The surface to be bound here sets a mixed problem. Greasy side chains lie beside charged and polar ones, and stretches of backbone are open to hydrogen bonding. Which binder side chains can serve such a surface? The target is a DUF433 domain-containing protein from the PVC group, and the binder is a small helical protein. Nothing here was tested for binding in the laboratory: the structures and the effects described are all a prediction model's output.

Target sequence: MATTAYRYLVRLPGVCQERTIVEGTRIGVHDVVGLIVNGATLEDVLRSFPDLSRAQVYECLAYYEDHRTEIDALVADQMAGPSA

Starting binder sequence: SRAERLRAMIERQIARAREEIAEIEADPERDEALIKHLLSSIDSMERLLGLLDKLEAAGADDEAILAIQIELYMIVYNQRQRVDEYRERRAAR

Predicted starting complex, target first:
Amino acid sequence: MATTAYRYLVRLPGVCQERTIVEGTRIGVHDVVGLIVNGATLEDVLRSFPDLSRAQVYECLAYYEDHRTEIDALVADQMAGPSA
Amino acid sequence: SRAERLRAMIERQIARAREEIAEIEADPERDEALIKHLLSSIDSMERLLGLLDKLEAAGADDEAILAIQIELYMIVYNQRQRVDEYRERRAAR
């Protein structure tokens, strides 16, 4: 399990608190996942983040499947305390 | 209900934004643009509360309510980006 296993995802020193983001953006995996877990569709995500491709969004979801505890905590923190 | 949870969520985010405005106003290096951004976000969230009330009164389905939830999430996303960057700059002084 290596951080370089993902084509579109990076962690950068000093960027977004070193959270996993889509390369070339400041959009975190947790930003994409937060929409999905709250009932948004793939098309809703693409509309909300027009700079992301489907492939990039799918890789965020794949990352989430292997990193649920990490991403669930980040989603909860983003909505100011427990939101689910 | 879904609408009740969403209303509570919007109200929480308005309160959070007001607290963050107070934090920024207390900083001697006051970031006026960020304050204006957060005030605009509060206006947007207050409009979402009004829209939610109208949708509930009209008997709107969960899809219409979901659209409000997605808009709220995007407002919060933009606020987190701006406020986090501000806090990082402040910590670096």
């Amino acid at each position: 399990m290596a951080t370089t296993a993902y084509r579109y995802l990076v962690r950068l020193p000093g960027v977004c608190q070193e959270r996993t983001i889509v390369e070339g953006t400041r959009i975190g995996v947790h930003d994409v996942v937060g929409l999905i877990v709250n009932g948004a569709t793939l098309e809703d995500v693409l509309r909300s983040f027009p700079d992301l491709s489907r492939a990039q969004v799918y890789e965020c979801l794949a990352y989430y499947e292997d990193h649920r505890t990490e991403i669930d905590a980040l989603v909860a923190d983003q909505m100011a305390g427990p939101s689910a | 209900s879904r609408a009740e949870r969403l209303r509570a969520m919007i109200e929480r985010q308005i309160a959070r934004a007001r607290e963050e405005i107070a934090e920024i106003e207390a900083d001697p290096e006051r970031d006026e643009a960020l304050i204006k951004h957060l005030l605009s976000s509060i206006d947007s969230m207050e409009r979402l509360l009004g829209l939610l009330d109208k949708l509930e009164a009209a008997g709107a389905d969960d899809e219409a309510i979901l659209a409000i939830q997605i808009e709220l999430y995007m407002i919060v996303y933009n606020q987190r980006q701006r406020v986090d960057e501000y806090r990082e700059r402040r910590a670096a002084r």

On the target, Leu35, Ala40, Phe49, Met79 and Ala80 offer nonpolar surface, while Arg26, Asp31 and Asp44 bring charge. The binder meets them mainly with helix 3, helped by helix 1. Each variant is compared with the template, meaning the best design so far.

## Arg12Phe/Tyr73Ser

What if helix 1 swaps a charge for an aromatic ring at position 12, while helix 3 gives up a ring at position 73?

Prediction: Arg12Phe/Tyr73Ser comes out ahead, with improved predicted binding, and becomes the template. Phe12 still packs on the target's Ala80, as Arg12 did. Tyr73 had packed on Asp31, Gly34, Leu35 and Met79 and hydrogen-bonded to the backbone of His30 and Asp31; Ser73 makes only marginal contact. The binder's Gln13 gains a hydrogen bond to the backbone of Gln78. Perhaps a nonpolar ring suits Ala80 better than a charge, but the pair is not separated.

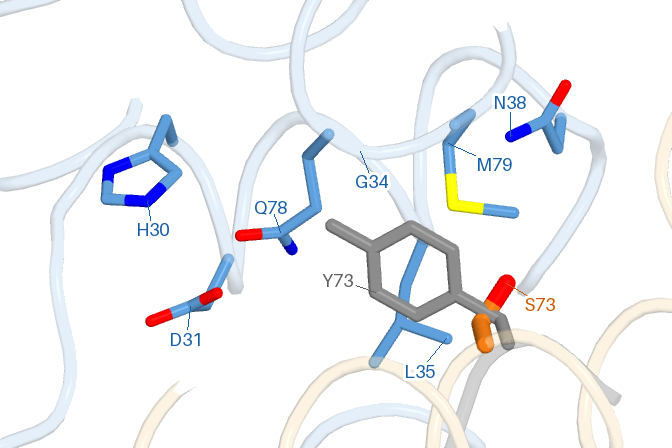
Tyr73Ser in close-up, with the old side chain gray, the new one orange, and the target's His30, Asp31, Gly34, Leu35, Asn38, Gln78 and Met79 blue. Only one of the repeated predictions is pictured each time, with dashes for its possible hydrogen bonds; the text counts only contacts that most of the models share.

## Arg80Leu/Gln81Trp

Can neighboring polar residues on helix 3 become large and nonpolar?

Prediction: Arg80Leu/Gln81Trp leaves predicted binding greatly reduced, so the template stays. In the template, Arg80 packs on the target's Gln78, and Gln81 packs on Arg26 and hydrogen-bonds to its side chain and backbone. The model settles on no reliable placement for the variant, so its new contacts cannot be read. The loss of polar character beside Arg26 may contribute.

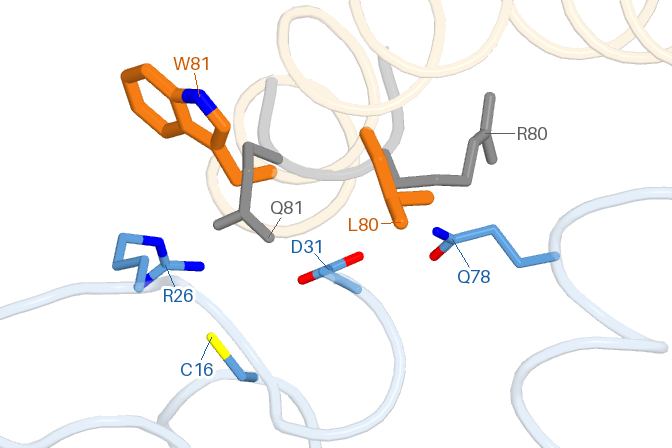
Gln81Trp and Arg80Leu, with the variant laid onto the earlier design's pose, near the target's Cys16, Arg26, Asp31 and Gln78.

## Met45Leu/Tyr77Phe

Does the tyrosine at position 77 need its hydroxyl, and does a change on helix 2, away from the target, matter?

Prediction: Met45Leu/Tyr77Phe improves predicted binding and becomes the template. Position 45 has no steady target contact before or after. On helix 3, Phe77 keeps Tyr77's packing on the target's Ile27, Asp31 and Phe49, which suggests that the ring matters more than the hydroxyl. Met9 now packs on Met79, and Ile70 and Ser73 on Leu35, while Gln81 loses its hydrogen bonds to Arg26. The two substitutions remain unseparated.

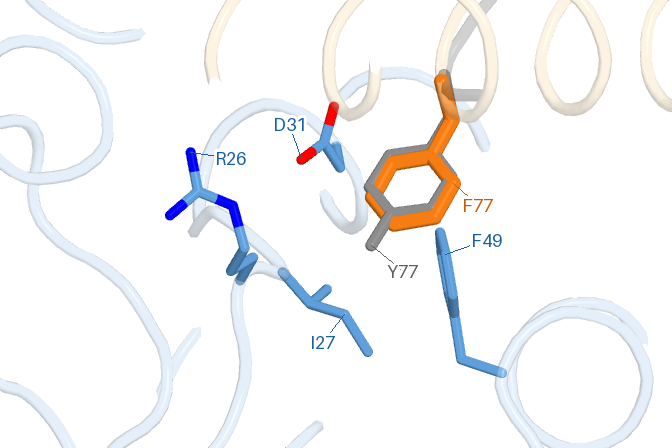
Tyr77Phe in close-up, with the target's Arg26, Ile27, Asp31 and Phe49.

## Met9Phe/Ser73Phe

If nonpolar contact helps, do two more phenylalanines, one on helix 1 and one on helix 3, help further?

Prediction: Met9Phe/Ser73Phe falls far behind, and the template stays. Both new rings do find the target: Phe9 extends Met9's packing on Met79 to Gln78 and Ala80, and Phe73 goes beyond Ser73's contact with Leu35 to reach Asp31, Gly34 and Gln78. Gln69 also gains a hydrogen bond to Asn38. Yet Phe12 loses Met79 and Ala80, and Gln13 loses its hydrogen bond to the backbone of Gln78. The added bulk may be displacing helix 1's existing contacts.

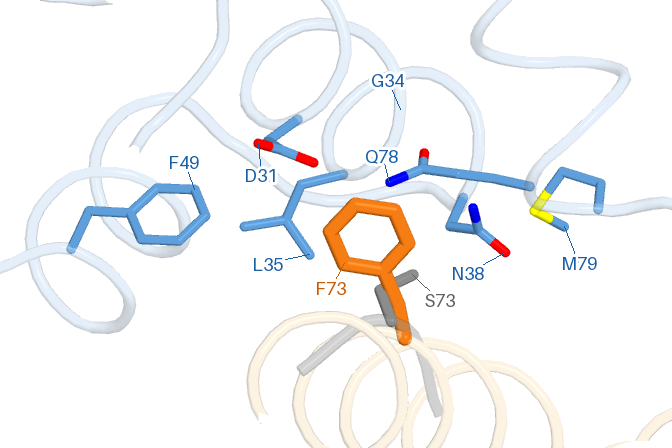
Ser73Phe in close-up, with the target's Asp31, Gly34, Leu35, Asn38, Phe49, Gln78 and Met79.

## Ser73Phe/Asp84Asn

What if Phe73 comes without Phe9, and Asp84, further along helix 3, loses its charge?

Prediction: predicted binding is reduced, though less drastically than with Met9Phe/Ser73Phe, and the template stays. Phe73 packs on the target's Gly34, Leu35 and Met79, where Ser73 touched only Leu35. Asp84 sits at the margin of Gln17 and Arg26; Asn84 remains only near Gln17. Gln81 gains a hydrogen bond to Arg26's backbone, while Gln69 loses its packing on Asn38. Removing a negative charge near Arg26 is one plausible cost, but Phe73 may share the blame.

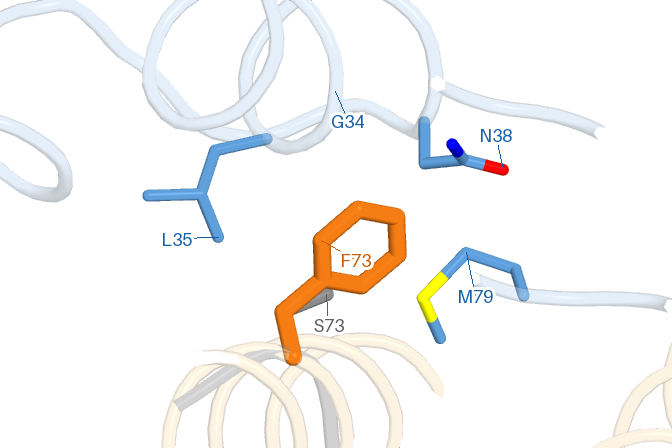
Ser73Phe in close-up, with the target's Gly34, Leu35, Asn38 and Met79.

## Leu72Glu/Val76His

Would polar side chains serve on the part of helix 3 that faces Met79?

Prediction: Leu72Glu/Val76His greatly reduces predicted binding, and the template stays. Leu72 packs on the target's Met79, and Val76 on Gln78 and Met79. The variant has no dependable predicted placement, so no replacement contacts can be described. A charged Glu and a polar His are probably poor partners for nonpolar Met79.

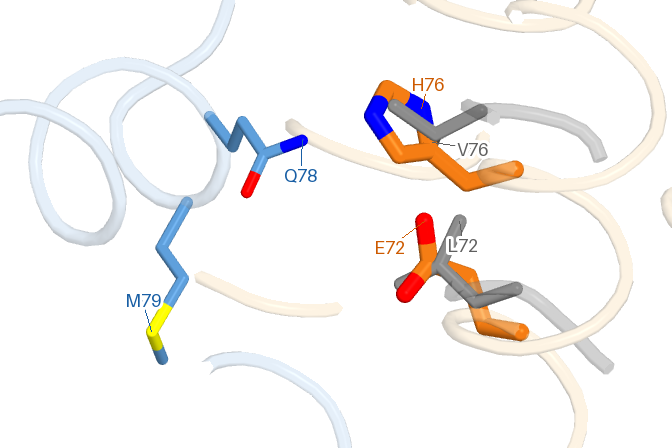
Val76His and Leu72Glu in close-up, with the target's Gln78 and Met79.

## Met74Phe/Glu85Arg

Can a ring replace Met74, and can the charge at position 85 be reversed?

Prediction: Met74Phe/Glu85Arg comes out far behind the template, which is kept. Met74 packs on the target's Ser48 and Phe49; Phe74 keeps only Ser48. Glu85 packs on Arg26 and forms a salt bridge with it, whereas Arg85 sets like charge against like, a likely penalty. Gln69 gains a hydrogen bond to Asn38 and Gln81 gains them to Arg26's side chain and backbone, but Ile70 loses Leu35.

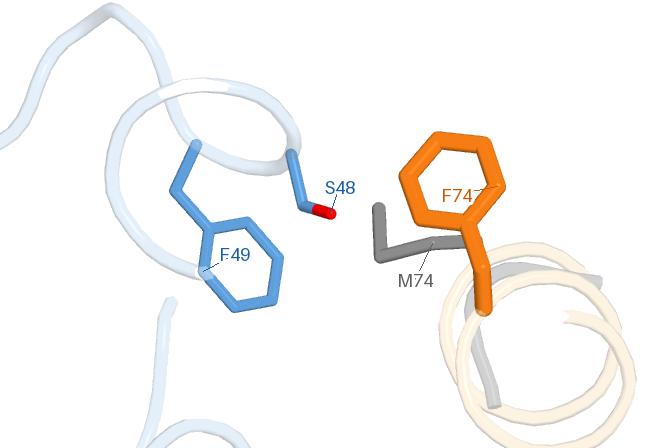
Met74Phe in close-up, with the target's Ser48 and Phe49.

## Leu66Ile/Arg80Lys

How much can two conservative substitutions on helix 3 matter?

Prediction: a great deal, since Leu66Ile/Arg80Lys strongly reduces predicted binding and the template stays. Ile66 still packs on the target's Gly39, as Leu66 does, and Lys80 still packs on Gln78, as Arg80 does. The listed contacts therefore do not explain the drop, nor do they show which substitution causes it.

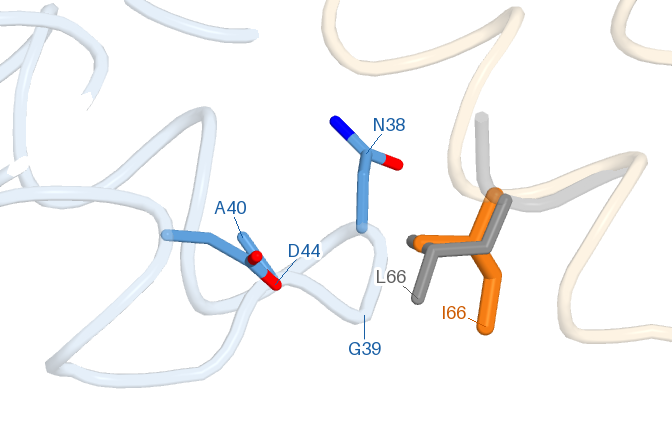
Leu66Ile in close-up, with the target's Asn38, Gly39, Ala40 and Asp44.

## Gln69Leu/Val76Gln

What if helix 3 becomes nonpolar at position 69 and polar at position 76?

Prediction: Gln69Leu/Val76Gln comes out behind, and the template stays. Leu69 keeps Gln69's packing on the target's Asn38. Gln76 trades Val76's packing on Gln78 and Met79 for a hydrogen bond to Gln78's backbone. Leu66 gains Ala40, Phe77 gains Arg26, and Arg80 gains a salt bridge with Asp31. Against that, Leu72 loses Met79, and Gln13 loses its hydrogen bonds to the backbone of Gln78 and Met79. Less nonpolar contact around Met79 may explain the result.

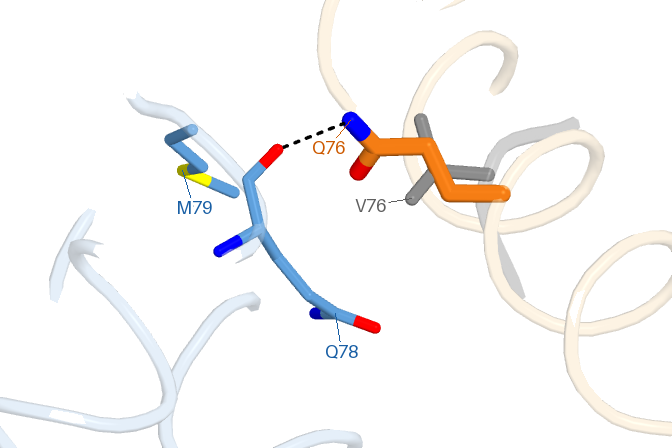
Val76Gln in close-up, with the target's Gln78 and Met79.

## Phe12Arg/Arg16Lys

Can helix 1 take back its arginine at position 12 if Arg16 becomes lysine?

Prediction: Phe12Arg/Arg16Lys is far behind, and the template stays. Phe12 packs on the target's Met79, Ala80 and Gly81; Arg12 keeps Gly81 and hydrogen-bonds to Met79's backbone. Arg16 hydrogen-bonds to Gln78's backbone, while Lys16 does so to Ala80's and packs on Gly81. Ser73 and Arg80 lose their packing on Leu35 and Gln78. Polar contacts may not repay the lost aromatic packing, though Lys16 could also contribute.

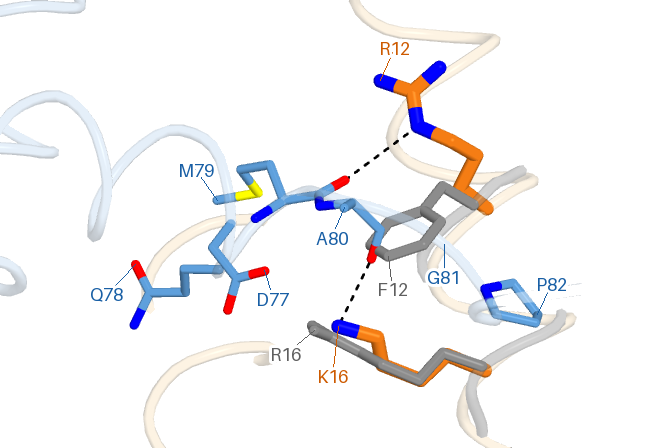
Phe12Arg and Arg16Lys in close-up, with the target's Asp77, Gln78, Met79, Ala80, Gly81 and Pro82.

## Arg80Lys/Asp84Ser

Does Lys80 fare differently when Leu66 is left alone and Asp84 becomes serine?

Prediction: Arg80Lys/Asp84Ser also greatly reduces predicted binding, leaving the template in place. Arg80 packs on the target's Gln78, and Asp84 lies at the edge of Gln17 and Arg26. The variant's placement is too uncertain to give new contacts. Loss of Asp84's negative charge near Arg26 may hurt, but Lys80 cannot be cleared.

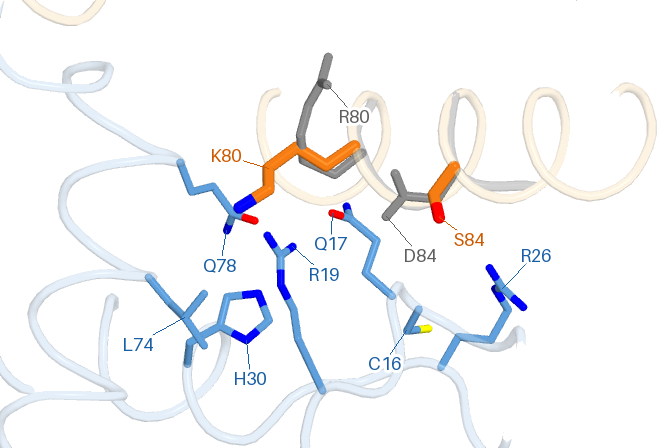
Arg80Lys and Asp84Ser, with the variant laid onto the earlier design's pose, near the target's Cys16, Gln17, Arg19, Arg26, His30, Leu74 and Gln78.

## Leu66Tyr/Arg80Leu

Is there room for an aromatic ring at position 66, with leucine at position 80?

Prediction: Leu66Tyr/Arg80Leu is far behind, so the template stays. Leu66 packs on the target's Gly39 and Arg80 on Gln78; the variant yields no trustworthy placement. Tyr66 may be too bulky here, yet Leu66Ile/Arg80Lys also does badly without added bulk, so size cannot be the whole account.

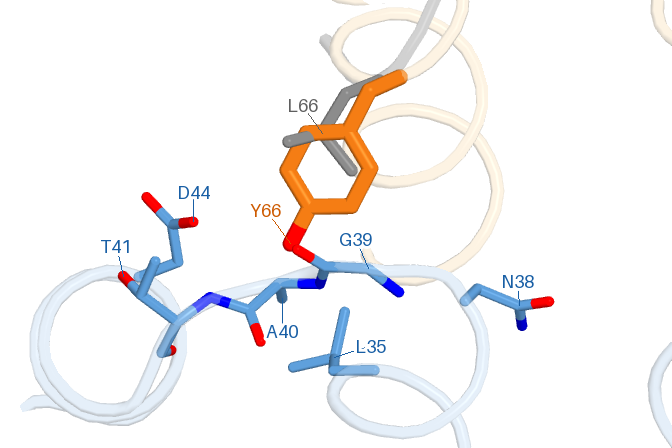
Leu66Tyr, with the variant laid onto the earlier design's pose, near the target's Leu35, Asn38, Gly39, Ala40, Thr41 and Asp44.

## Leu72Phe/Glu88Lys

Can Leu72 become a larger nonpolar residue while Glu88, near the end of helix 3, reverses its charge?

Prediction: predicted binding is much reduced by Leu72Phe/Glu88Lys, and the template stays. Leu72 packs on the target's Met79. Glu88 hydrogen-bonds to the backbone of Cys16 and forms a salt bridge with Arg26. No clear placement emerges for the variant. Lys88 would bring positive charge toward Arg26, a probable liability, though Phe72's share is unknown.

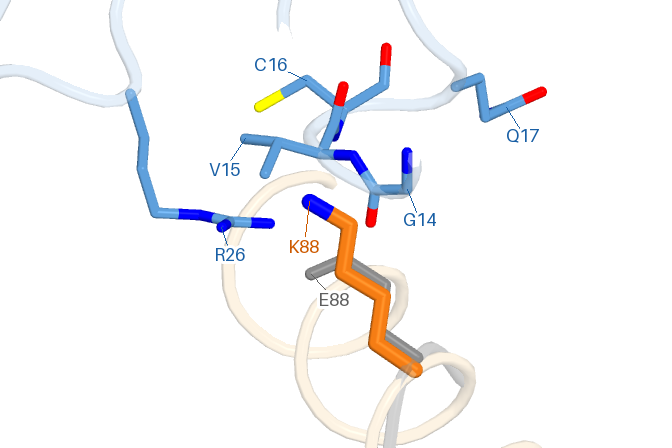
Glu88Lys, with the variant laid onto the earlier design's pose, near the target's Gly14, Val15, Cys16, Gln17 and Arg26.

## Leu34Val/Gln69Ile

What does a branched nonpolar residue do at position 69, alongside a helix 2 change away from the target?

Prediction: Leu34Val/Gln69Ile improves predicted binding and becomes the template. Position 34 has no steady target contact before or after, and Ile69 packs on the target's Asn38 just as Gln69 did. Nonpolar character is evidently tolerated at position 69, but the contacts do not explain the gain or assign it to either substitution.

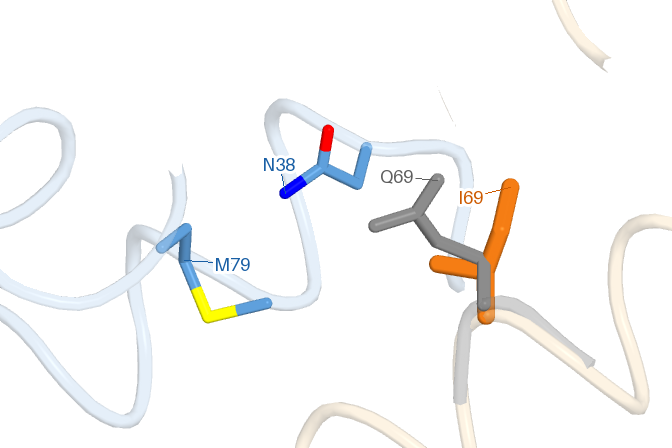
Gln69Ile in close-up, with the target's Asn38 and Met79.

## Gln81Gly/Asp84Arg

What if helix 3 loses a side chain at position 81 and reverses its charge at position 84?

Prediction: Gln81Gly/Asp84Arg comes out far behind, and the template stays. Gln81 packs on the target's Arg26, and Asp84 now hydrogen-bonds to Gln17. The variant has no reliable predicted placement. Gly81 has no side chain with which to cover Arg26, and Arg84 adds positive charge nearby; either could hurt.

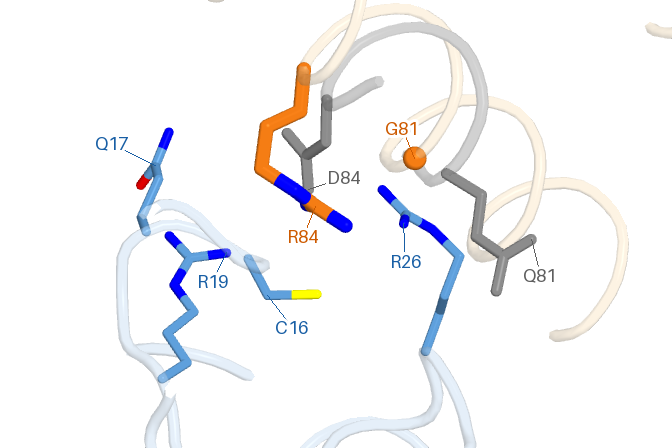
Asp84Arg and Gln81Gly in close-up, with the target's Cys16, Gln17, Arg19 and Arg26.

## Ile68Leu/Gln81Asn

Would a shorter amide do at position 81, with Ile68 changed to leucine?

Prediction: predicted binding is essentially unchanged by Ile68Leu/Gln81Asn, and the template is kept. Position 68 has no steady target contact either way. Asn81 replaces Gln81's packing on the target's Arg26 with a hydrogen bond to that residue's backbone. Leu66 gains Ala40, Phe77 gains Arg26, and Arg80 exchanges Gln78 for a hydrogen bond to Arg26's backbone. The retained amide may be why the change is tolerated.

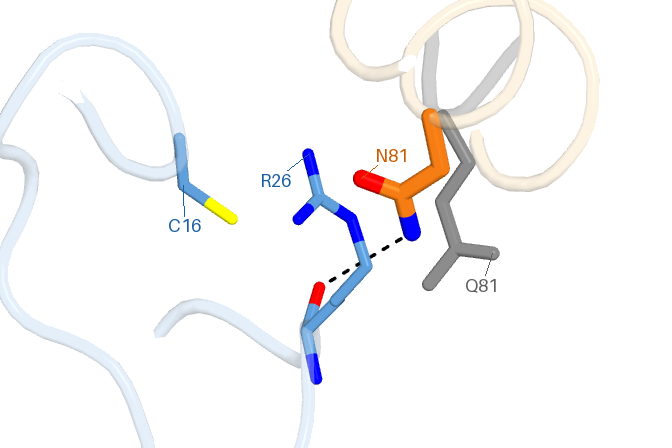
Gln81Asn in close-up, with the target's Cys16 and Arg26.

## Val76Ile/Asp84Ser

Does a slightly larger nonpolar residue suit position 76, with serine at position 84?

Prediction: Val76Ile/Asp84Ser comes out behind, and the template stays. Ile76 keeps Val76's packing on the target's Gln78 and Met79, but Leu72 loses Met79. Ser84 exchanges Asp84's hydrogen bond to Gln17 for one to Arg26, and Gln81 gains hydrogen bonds to Arg26's side chain and backbone. Even so, losing Asp84's negative charge beside Arg26 may be costly.

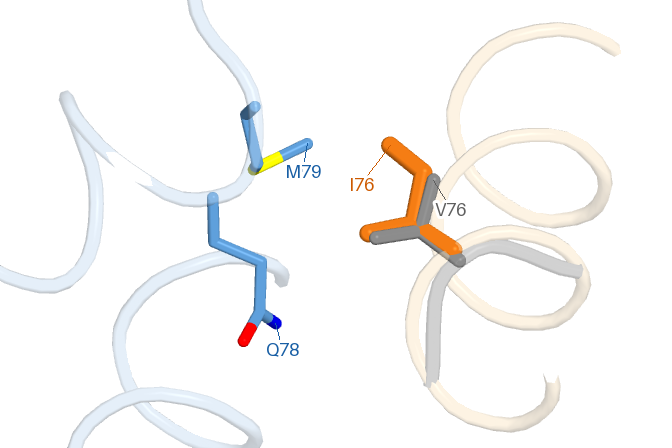
Val76Ile in close-up, with the target's Gln78 and Met79.

## Phe12Leu/Glu88Asp

Is any nonpolar residue good enough at position 12, and any acid at position 88?

Prediction: Phe12Leu/Glu88Asp greatly reduces predicted binding, and the template stays. Leu12 packs only on the target's Ala80, losing Phe12's contact with Met79 and Gly81. Asp88 keeps the salt bridge with Arg26 but loses the hydrogen bond to Cys16's backbone. Arg16 gains Gly81, and Gln81 a hydrogen bond to Arg26's backbone. Both replacements are smaller and both lose contact, so the cost cannot be assigned to one.

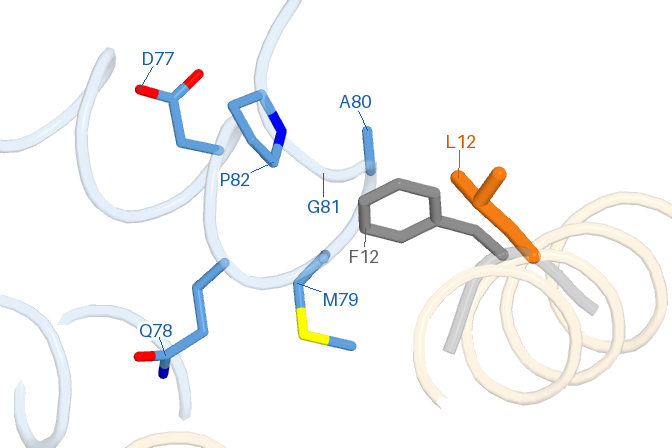
Phe12Leu in close-up, with the target's Asp77, Gln78, Met79, Ala80, Gly81 and Pro82.

## What this target wants from a binder

The best design overall is the template formed by Leu34Val/Gln69Ile. It also carries Arg12Phe/Tyr73Ser and Met45Leu/Tyr77Phe, and its predicted binding is far better than the starting design's.

Final binder sequence: SRAERLRAMIEFQIARAREEIAEIEADPERDEAVIKHLLSSIDSLERLLGLLDKLEAAGADDEAILAIIIELSMIVFNQRQRVDEYRERRAAR

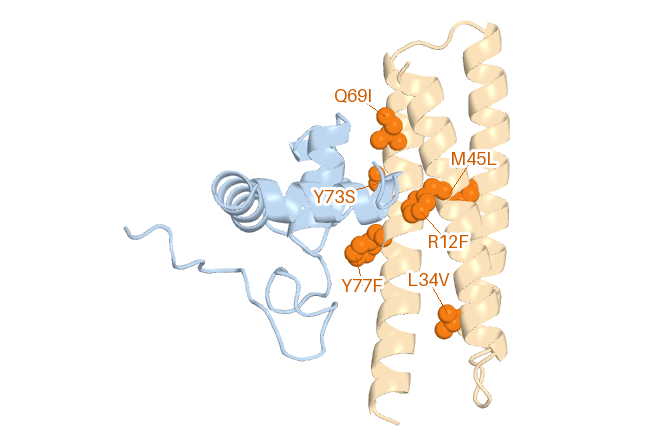
The whole final complex, with the target pale blue, the binder pale orange, and the side chains that differ from the start shown as orange spheres.

Around the target's Met79 and Ala80, the predictions favor nonpolar side chains: Phe12, Leu72 and Val76. Arg or Leu at 12, Glu or Phe at 72, and His, Gln or Ile at 76 all appear in variants that fall behind. Phe77 serves the surface of Ile27, Asp31 and Phe49, and Met74 that of Ser48 and Phe49. Ile69 is accepted against Asn38, while Ser73 is favored over the larger Phe.

Around the target's Arg26, the predictions favor acids, Glu85 and Glu88, with Asp84 close by; positive charge at any of these three positions is best avoided. An amide suits position 81, where Gln and Asn come out about even. Leu66 and Arg80 are best kept, although the contacts do not show why even close relatives fall behind.

Every variant here joins two substitutions, so these position-by-position preferences remain provisional. The broad lesson is to match nonpolar with nonpolar and acid with Arg26, and to be wary of extra bulk even where it finds new contacts.